Side-chain changes in a nanobody against a DUF2750 protein

The target is a bacterial DUF2750 domain-containing protein.

Target sequence: MSKTVKTFAEAAGMTPEARYDYLVEQIKQHKVLWTLQDQDGCVMLTTEDEDCIPMWPTEEAAESWAVDDWSECQTLAIPYDEWHERWVPGMEDDDLFVAVFPVQDDLGVVIPPYELDQRLLTKQSH

Starting nanobody, numbered sequentially along the chain: DVQLVESGGGLVQAGGSLRLSCAASGFTSDGPYMYWGRQAPGKGREWVSGIDWYSGVTAYAKSVKGRFTISRDNAKNTLYLQMNNLKPEDTALYYCARQVPWRRGPDYWGQGTQVTVSS

Co-folded model of the target and the binder:
Amino acid sequence: MSKTVKTFAEAAGMTPEARYDYLVEQIKQHKVLWTLQDQDGCVMLTTEDEDCIPMWPTEEAAESWAVDDWSECQTLAIPYDEWHERWVPGMEDDDLFVAVFPVQDDLGVVIPPYELDQRLLTKQSH
Amino acid sequence: DVQLVESGGGLVQAGGSLRLSCAASGFTSDGPYMYWGRQAPGKGREWVSGIDWYSGVTAYAKSVKGRFTISRDNAKNTLYLQMNNLKPEDTALYYCARQVPWRRGPDYWGQGTQVTVSS
Repeated sequence: MSKTVKTFAEAAGMTPEARYDYLVEQIKQHKVLWTLQDQDGCVMLTTEDEDCIPMWPTEEAAESWAVDDWSECQTLAIPYDEWHERWVPGMEDDDLFVAVFPVQDDLGVVIPPYELDQRLLTKQSH
Repeated sequence: DVQLVESGGGLVQAGGSLRLSCAASGFTSDGPYMYWGRQAPGKGREWVSGIDWYSGVTAYAKSVKGRFTISRDNAKNTLYLQMNNLKPEDTALYYCARQVPWRRGPDYWGQGTQVTVSS
């Protein structure tokens, strides 16, 4: 496979920061973000202080997270242009955050959509 | 304001096909998410299939994947659902809906069109 997809199990062993780096790399390469939706819209995860929309680097990662209470969810692809032009300003107006590449017991880094988009606009770091 | 009008429902034998239409008016160009939902008697709403109106990306519920196809005609502002290999379990009132993608819940629903699948 020309792109190496990290399994959900492999991602669960990475730090939240490493999963964030991986998400950025995958979005830059493929120009798509993945999330989940159900009959009411995008999955929204609520922490004590924040409402978050989870984002994954691949459809497989999103599917792997969608178990148990989330088993009714379907994957949703977000092309990068739609993310940049529509999702970022809309989510910011609604005070929504991104949960970066959650795994079973770990939401990952939680950041404003603008912060993720800033990383996506910069040249590849080395 | 947005108006959504469904049509194309009816009575059909199991294994048959129907094509639903949702005529939309009052759309803004700001990337709505459109979807078909259904509600069987005595059951809650079930999301069936959606399309991002701006990008054209589609998604399907597991129960209909491979049998149903969502599509759109931008020139006519019309959403379609082609339903093949219909089963009695597909019997429901079918609705189209519009939603801002990052919000929970639709801001507009149509009146629905009834689909009844008999053995």

Every structure and effect here is a computed prediction, with no laboratory measurement behind it.

1. With Q99R/W102Q, the predicted affinity of the binder for the target falls. In the starting binder's CDR3, Q99 hydrogen-bonds to the backbone of target D40, while W102 rests against target R86, W87, G90, M91 and L96 and hydrogen-bonds to D94. The variant cannot be placed reliably on the target, so its contacts are unknown. Taking a large aromatic ring off a partly hydrophobic surface is a plausible cause, but this pair does not separate the changes.

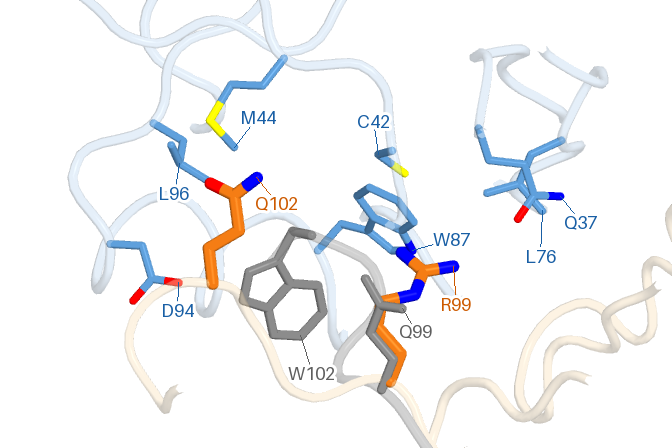
Q99R/W102Q is overlaid on the parent's pose near target Q37, W87 and D94, with old side chains gray, new ones orange and target residues blue. Only one of the repeated predictions is pictured each time, with dashes for its possible hydrogen bonds; only those that persist from model to model count as bonds in the text.

2. S55M/W102L is predicted to disfavor complex formation. Binder S55, in CDR2, has no consistent partner in the parent, and again no dependable pose emerges. Leucine keeps position 102 hydrophobic but lacks tryptophan's broad face and hydrogen-bond donor, so hydrophobicity alone may be insufficient, although S55M could also contribute.

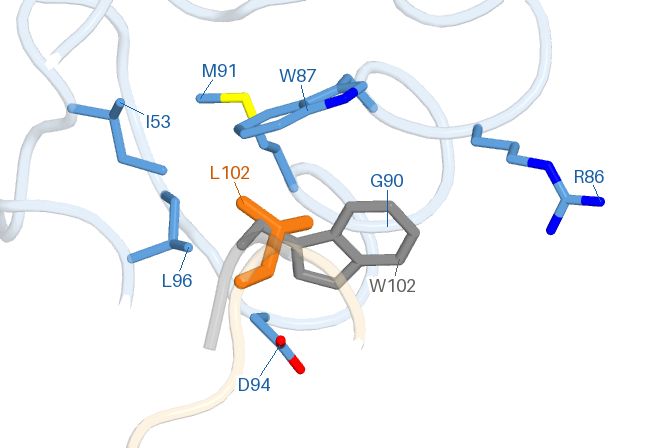
W102L is shown among target R86, W87, M91, D94 and L96.

3. Once Q99R is introduced alone, the modelled interaction persists essentially unaltered. The binder's arginine gives up the hydrogen bond to the target's D40 backbone, but bonds to target Q37 and lies against D40 and G41, apparently an even trade. This points to W102Q as the likelier source of harm in the first variant. The starting design remains the parent sequence.

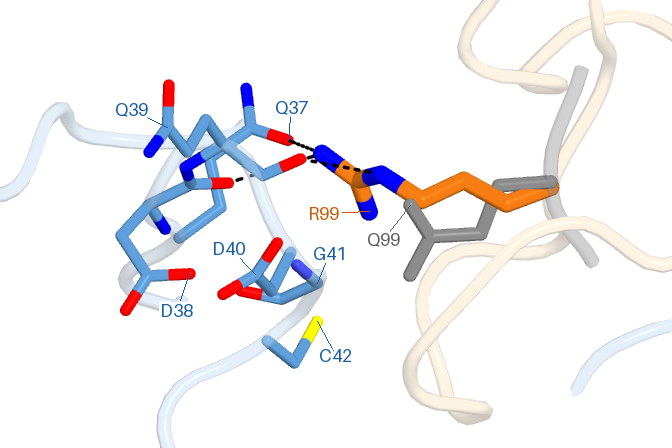
Q99R is shown beside the target stretch from Q37 to C42.

4. Predicted binding with Y54M/G105S worsens. In the parent, CDR2 residue Y54 only grazes target E82 and R86, and CDR3 residue G105 makes a backbone-to-backbone hydrogen bond with target D40. The variant's pose is too uncertain to interpret. Glycine allows backbone shapes that serine adopts less easily, so that bond may suffer, but the missing tyrosine ring is also a candidate.

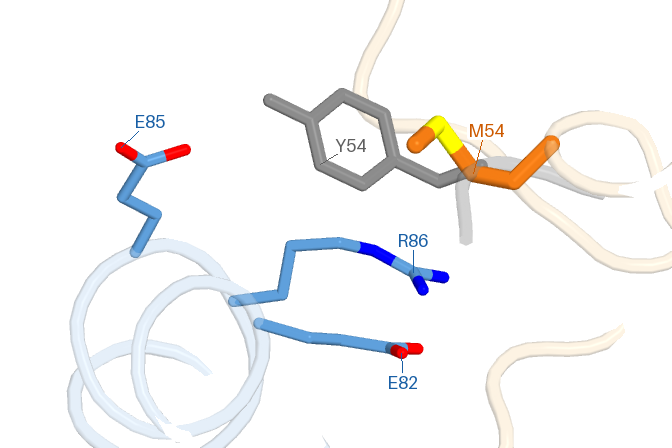
Y54M is shown with target E82, E85 and R86.

5. With D52S/V57A, the computed affinity rises. Binder D52, in CDR2, holds a negative charge close to target E82, whereas serine hydrogen-bonds to that glutamate. Alanine at binder position 57 loses a faint contact with target A77. Elsewhere, the binder's D30 backbone gains a hydrogen bond to target R86, and binder R104 leaves target M44. Turning repulsion into a hydrogen bond is the most natural explanation, though neither change is tested alone. This variant becomes the parent sequence.

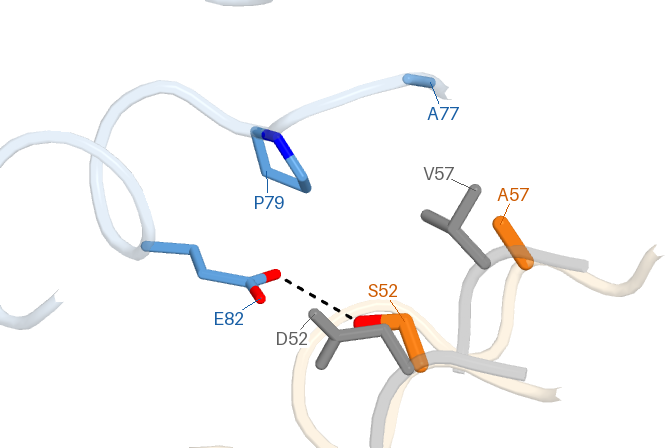
D52S/V57A is shown with target A77, P79 and E82.

6. S29F/Q99G is expected to disfavor complex formation. Binder position 29, in CDR1, makes no lasting target contact as either serine or phenylalanine. Glycine at 99 loses the hydrogen bond to the target's D40 backbone and, unlike arginine, offers nothing in exchange. That loss may matter, but either change could be responsible.

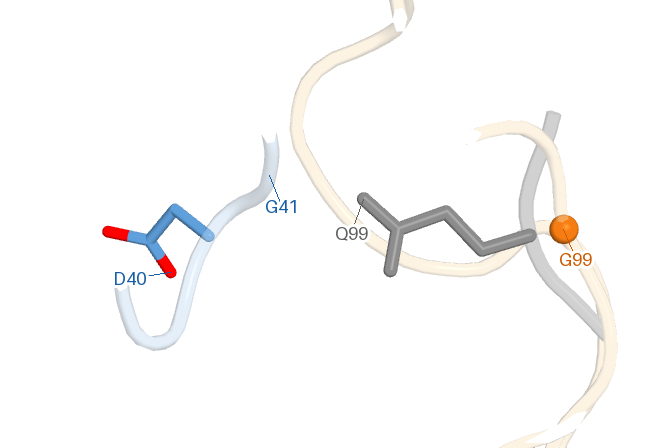
Q99G is shown next to target D40 and G41.

7. Once Y54N/A59R is introduced, the predicted interaction weakens. In the current parent, binder Y54 lies against target D81, E82 and R86, while the shorter asparagine only brushes R86. Binder R59 hydrogen-bonds to target Q37, which alanine hardly reached, but the bond from binder D30 to target R86 disappears, as does the contact of binder S55 with target P79. The new bond seems insufficient to offset these losses.

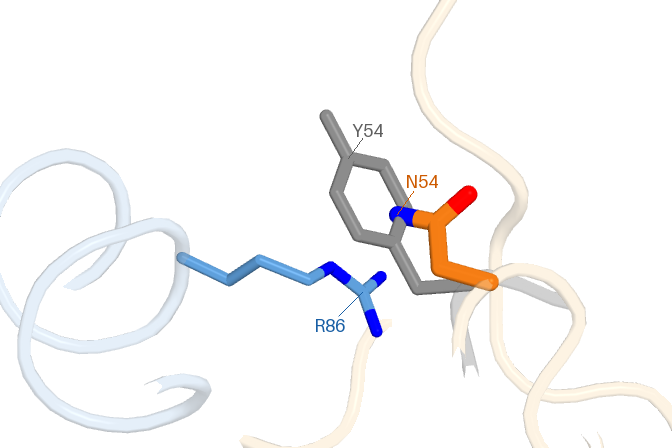
Y54N is shown near target R86, with the parent overlaid on the variant's pose.

8. Modelled binding with Y33H/Y54N worsens. In CDR1, H33 settles against target L76, where the parent's tyrosine only skims Q37 and L76. Binder N54 keeps just a slight touch on target E82. Binder S55 again leaves target P79, and binder W102 loses a hydrogen bond to the target's G90 backbone. Y54N is common to this variant and the previous one, which casts suspicion on it without isolating it.

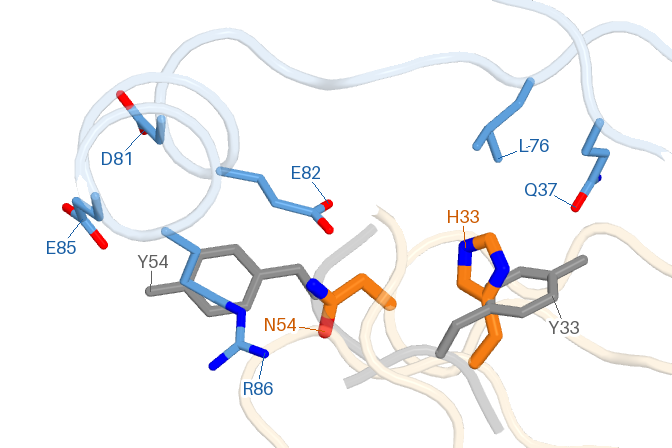
Y33H/Y54N is shown with target Q37, L76, D81, E82 and R86.

9. With S29G/D30N, the predicted affinity stays about where it was. Binder position 29 still has no regular partner, and N30 keeps the hydrogen bond to target R86. Because that bond uses the binder's backbone, it plausibly survives a change of side chain. Added contacts of binder Y33 with target L76 and binder A57 with target P79 bring no evident benefit, and the parent sequence is kept.

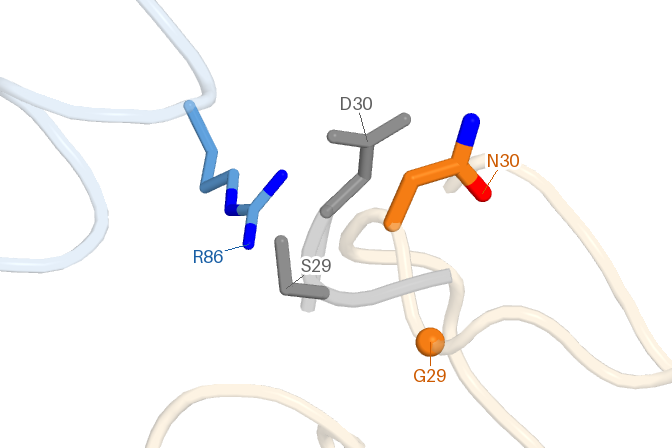
S29G/D30N is shown with target R86.

10. Y54G is predicted to disfavor complex formation. The binder's tyrosine lies across target D81, E82 and R86, whereas glycine scarcely reaches E82. This single change isolates the value of Y54. Charged side chains have nonpolar stems on which a ring can rest, and losing that packing probably explains the result.

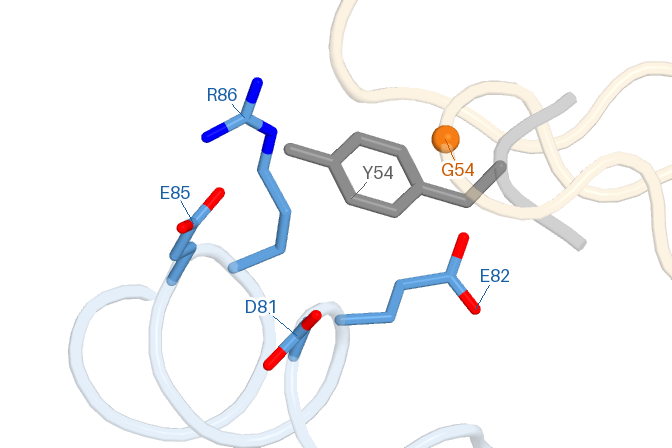
Y54G is shown against target D81, E82, E85 and R86.

11. Once G31D is introduced, the modelled interaction strengthens. Glycine at this CDR1 position makes only marginal contact with target R86, while aspartate forms a salt bridge with it. Compare binder position 52, where an aspartate faced a glutamate: the worth of a charge appears to depend on its immediate neighbor. G31D is carried into the parent sequence.

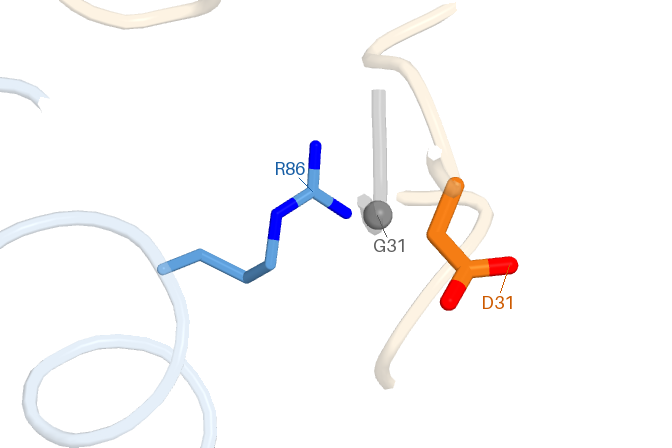
G31D is shown beside target R86.

12. Predicted binding with A57V/V100I improves. Binder A57 touches target P79, and the restored valine covers both A77 and P79, a small nonpolar patch suited to its branched side chain. Position 100, in CDR3, has no persistent target contact before or after. The extra packing may explain the gain, although isoleucine could act indirectly through the loop's shape. Both changes join the parent sequence.

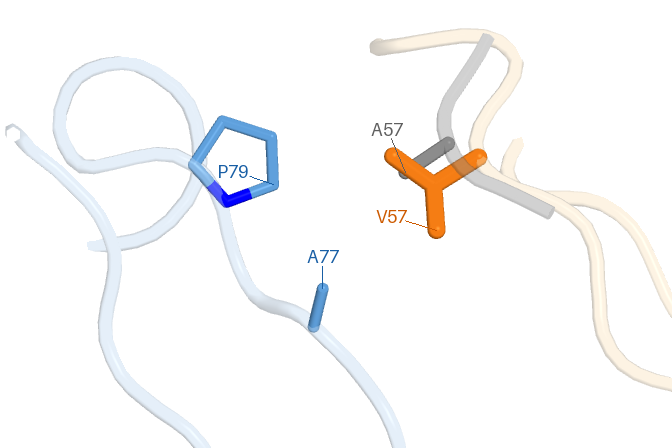
A57V is shown with target A77 and P79.

13. With S29F/Q99G, now made on the updated parent, the computed affinity falls again. Binder F29 finds no stable partner, and G99 loses the hydrogen bond to the target's D40 backbone. Binder R104 gains contact with target M44, evidently too little to compensate. The repeat shows that the pair is unfavorable in both backgrounds, without dividing the blame.

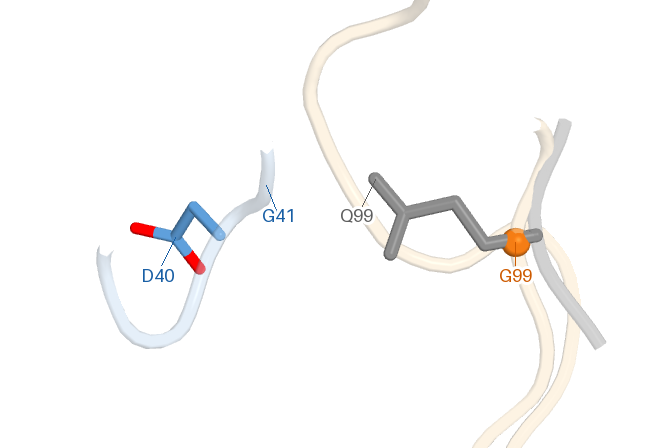
Q99G is shown with target D40 and G41.

14. S29F alone is expected to disfavor complex formation. Neither side chain at this binder position engages the target consistently, so the contacts do not explain the result. It does alter the reading of S29F/Q99G, whose decline cannot simply be assigned to the hydrogen bond lost at binder position 99.

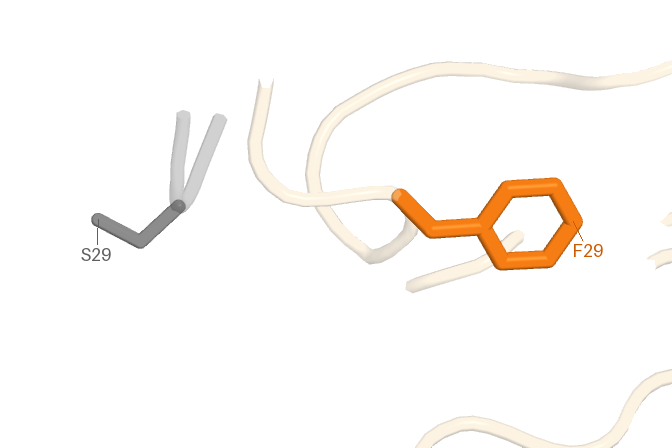
S29F is shown with the parent overlaid on the variant's pose and no target residue near enough to draw.

15. Once S55T/R104K is introduced, the predicted interaction weakens sharply. In CDR3, R104 forms salt bridges with target D38 and D40 and hydrogen-bonds to the backbone of G41 and C42, whereas lysine merely grazes D40. Binder T55 retains serine's contacts with target P79 and E82. Binder Y35 and Y54 gain hydrogen bonds to target Q39 and E85 respectively, but binder W102 loses its bonds to target G90 and D94. Since lysine preserves the charge, the likely missing feature is arginine's flat guanidinium group, which can bond to several partners at once.

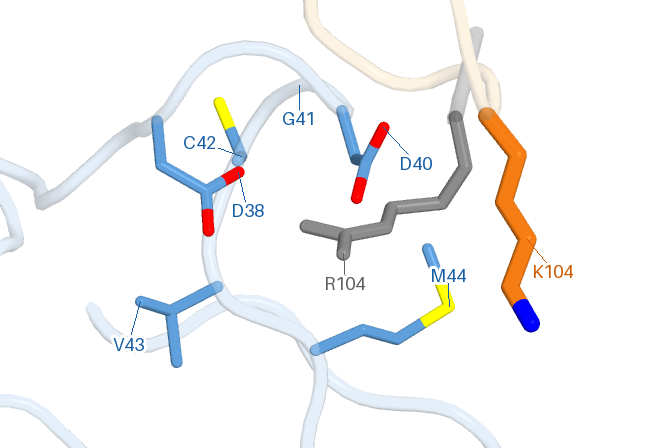
R104K is shown with target D38, D40, G41 and C42.

16. Modelled binding with Y54G/Q99G worsens greatly. Binder position 54 loses its packing across target D81, E82, E85 and R86, and position 99 loses its bond to the target's D40 backbone. Weakening separate parts of the interface together may explain why the drop exceeds that of Y54G alone, though the parent also differs.

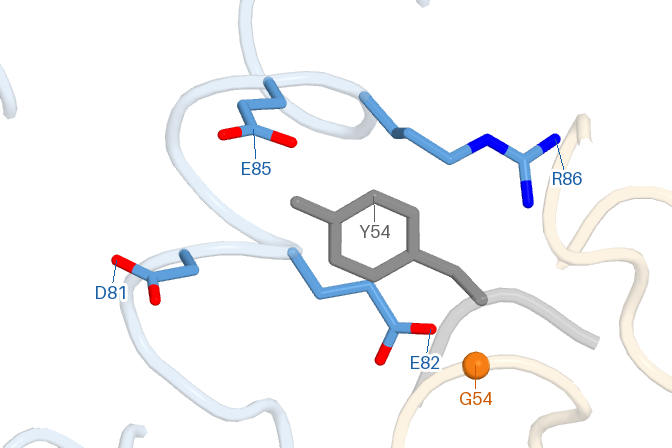
Y54G is shown with target D81, E82, E85 and R86.

17. With S55V/R104D, the predicted affinity falls steeply. Binder V55 lacks the hydroxyl that bonded to target E82 and only skims P79. Binder D104 loses arginine's salt bridges and backbone bonds and brings a negative charge toward target D38 and D40, which probably repel it. Binder Y35 and P101 gain bonds to the target backbone at Q39 and C42, but binder W102 again loses its hydrogen bonds. Both changes may contribute, and neither is kept.

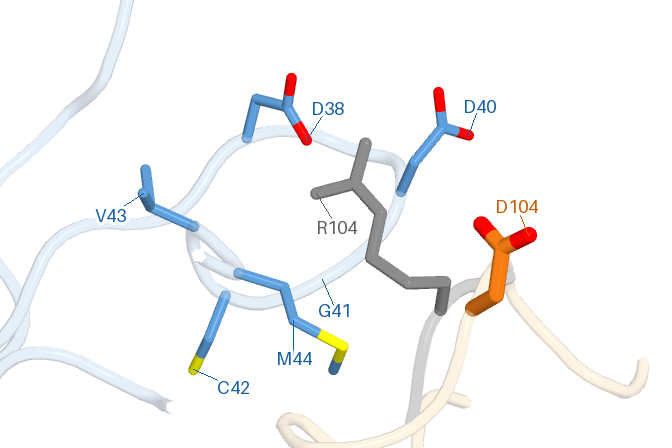
R104D is shown with target D38, D40, G41 and C42.

The best design is variant 12, which differs from the start by G31D/D52S/V100I, position 57 having returned to valine. It is predicted to bind far better than the starting nanobody, with moderate confidence in the modelled interface.

Final sequence: DVQLVESGGGLVQAGGSLRLSCAASGFTSDDPYMYWGRQAPGKGREWVSGISWYSGVTAYAKSVKGRFTISRDNAKNTLYLQMNNLKPEDTALYYCARQIPWRRGPDYWGQGTQVTVSS

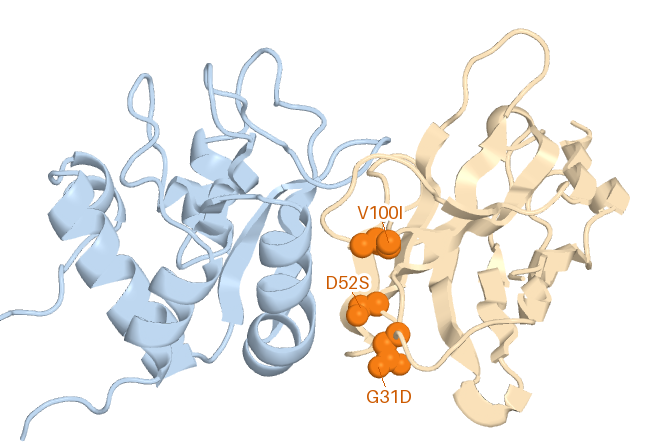
The whole final complex is shown with the target pale blue, the binder pale orange and side chains that differ from the start as orange spheres.

The predictions favor a binder that holds both the target's acidic D38–C42 loop and its helical surface from D81 to D94. At the loop, they favor arginine at binder position 104, supported by hydrogen bonds from Q99 and the G105 backbone, with arginine also tolerated at 99. Nearby, binder Y33 and W47 meet target Q37. On the helical surface, they favor large aromatic side chains at binder positions 54 and 102, with P101 against target W87 and R103 paired with target D94.

Around these, the preferred binder has an acid at 31 facing target R86, small hydroxyl side chains at 52 and 55 facing target E82, and valine at 57 over target A77 and P79. The predictions argue against removing the binder's Y54 side chain or placing phenylalanine at 29. On the less direct evidence of paired changes, they also discourage an acid at 52, a smaller residue at 102, and replacing R104, even with lysine.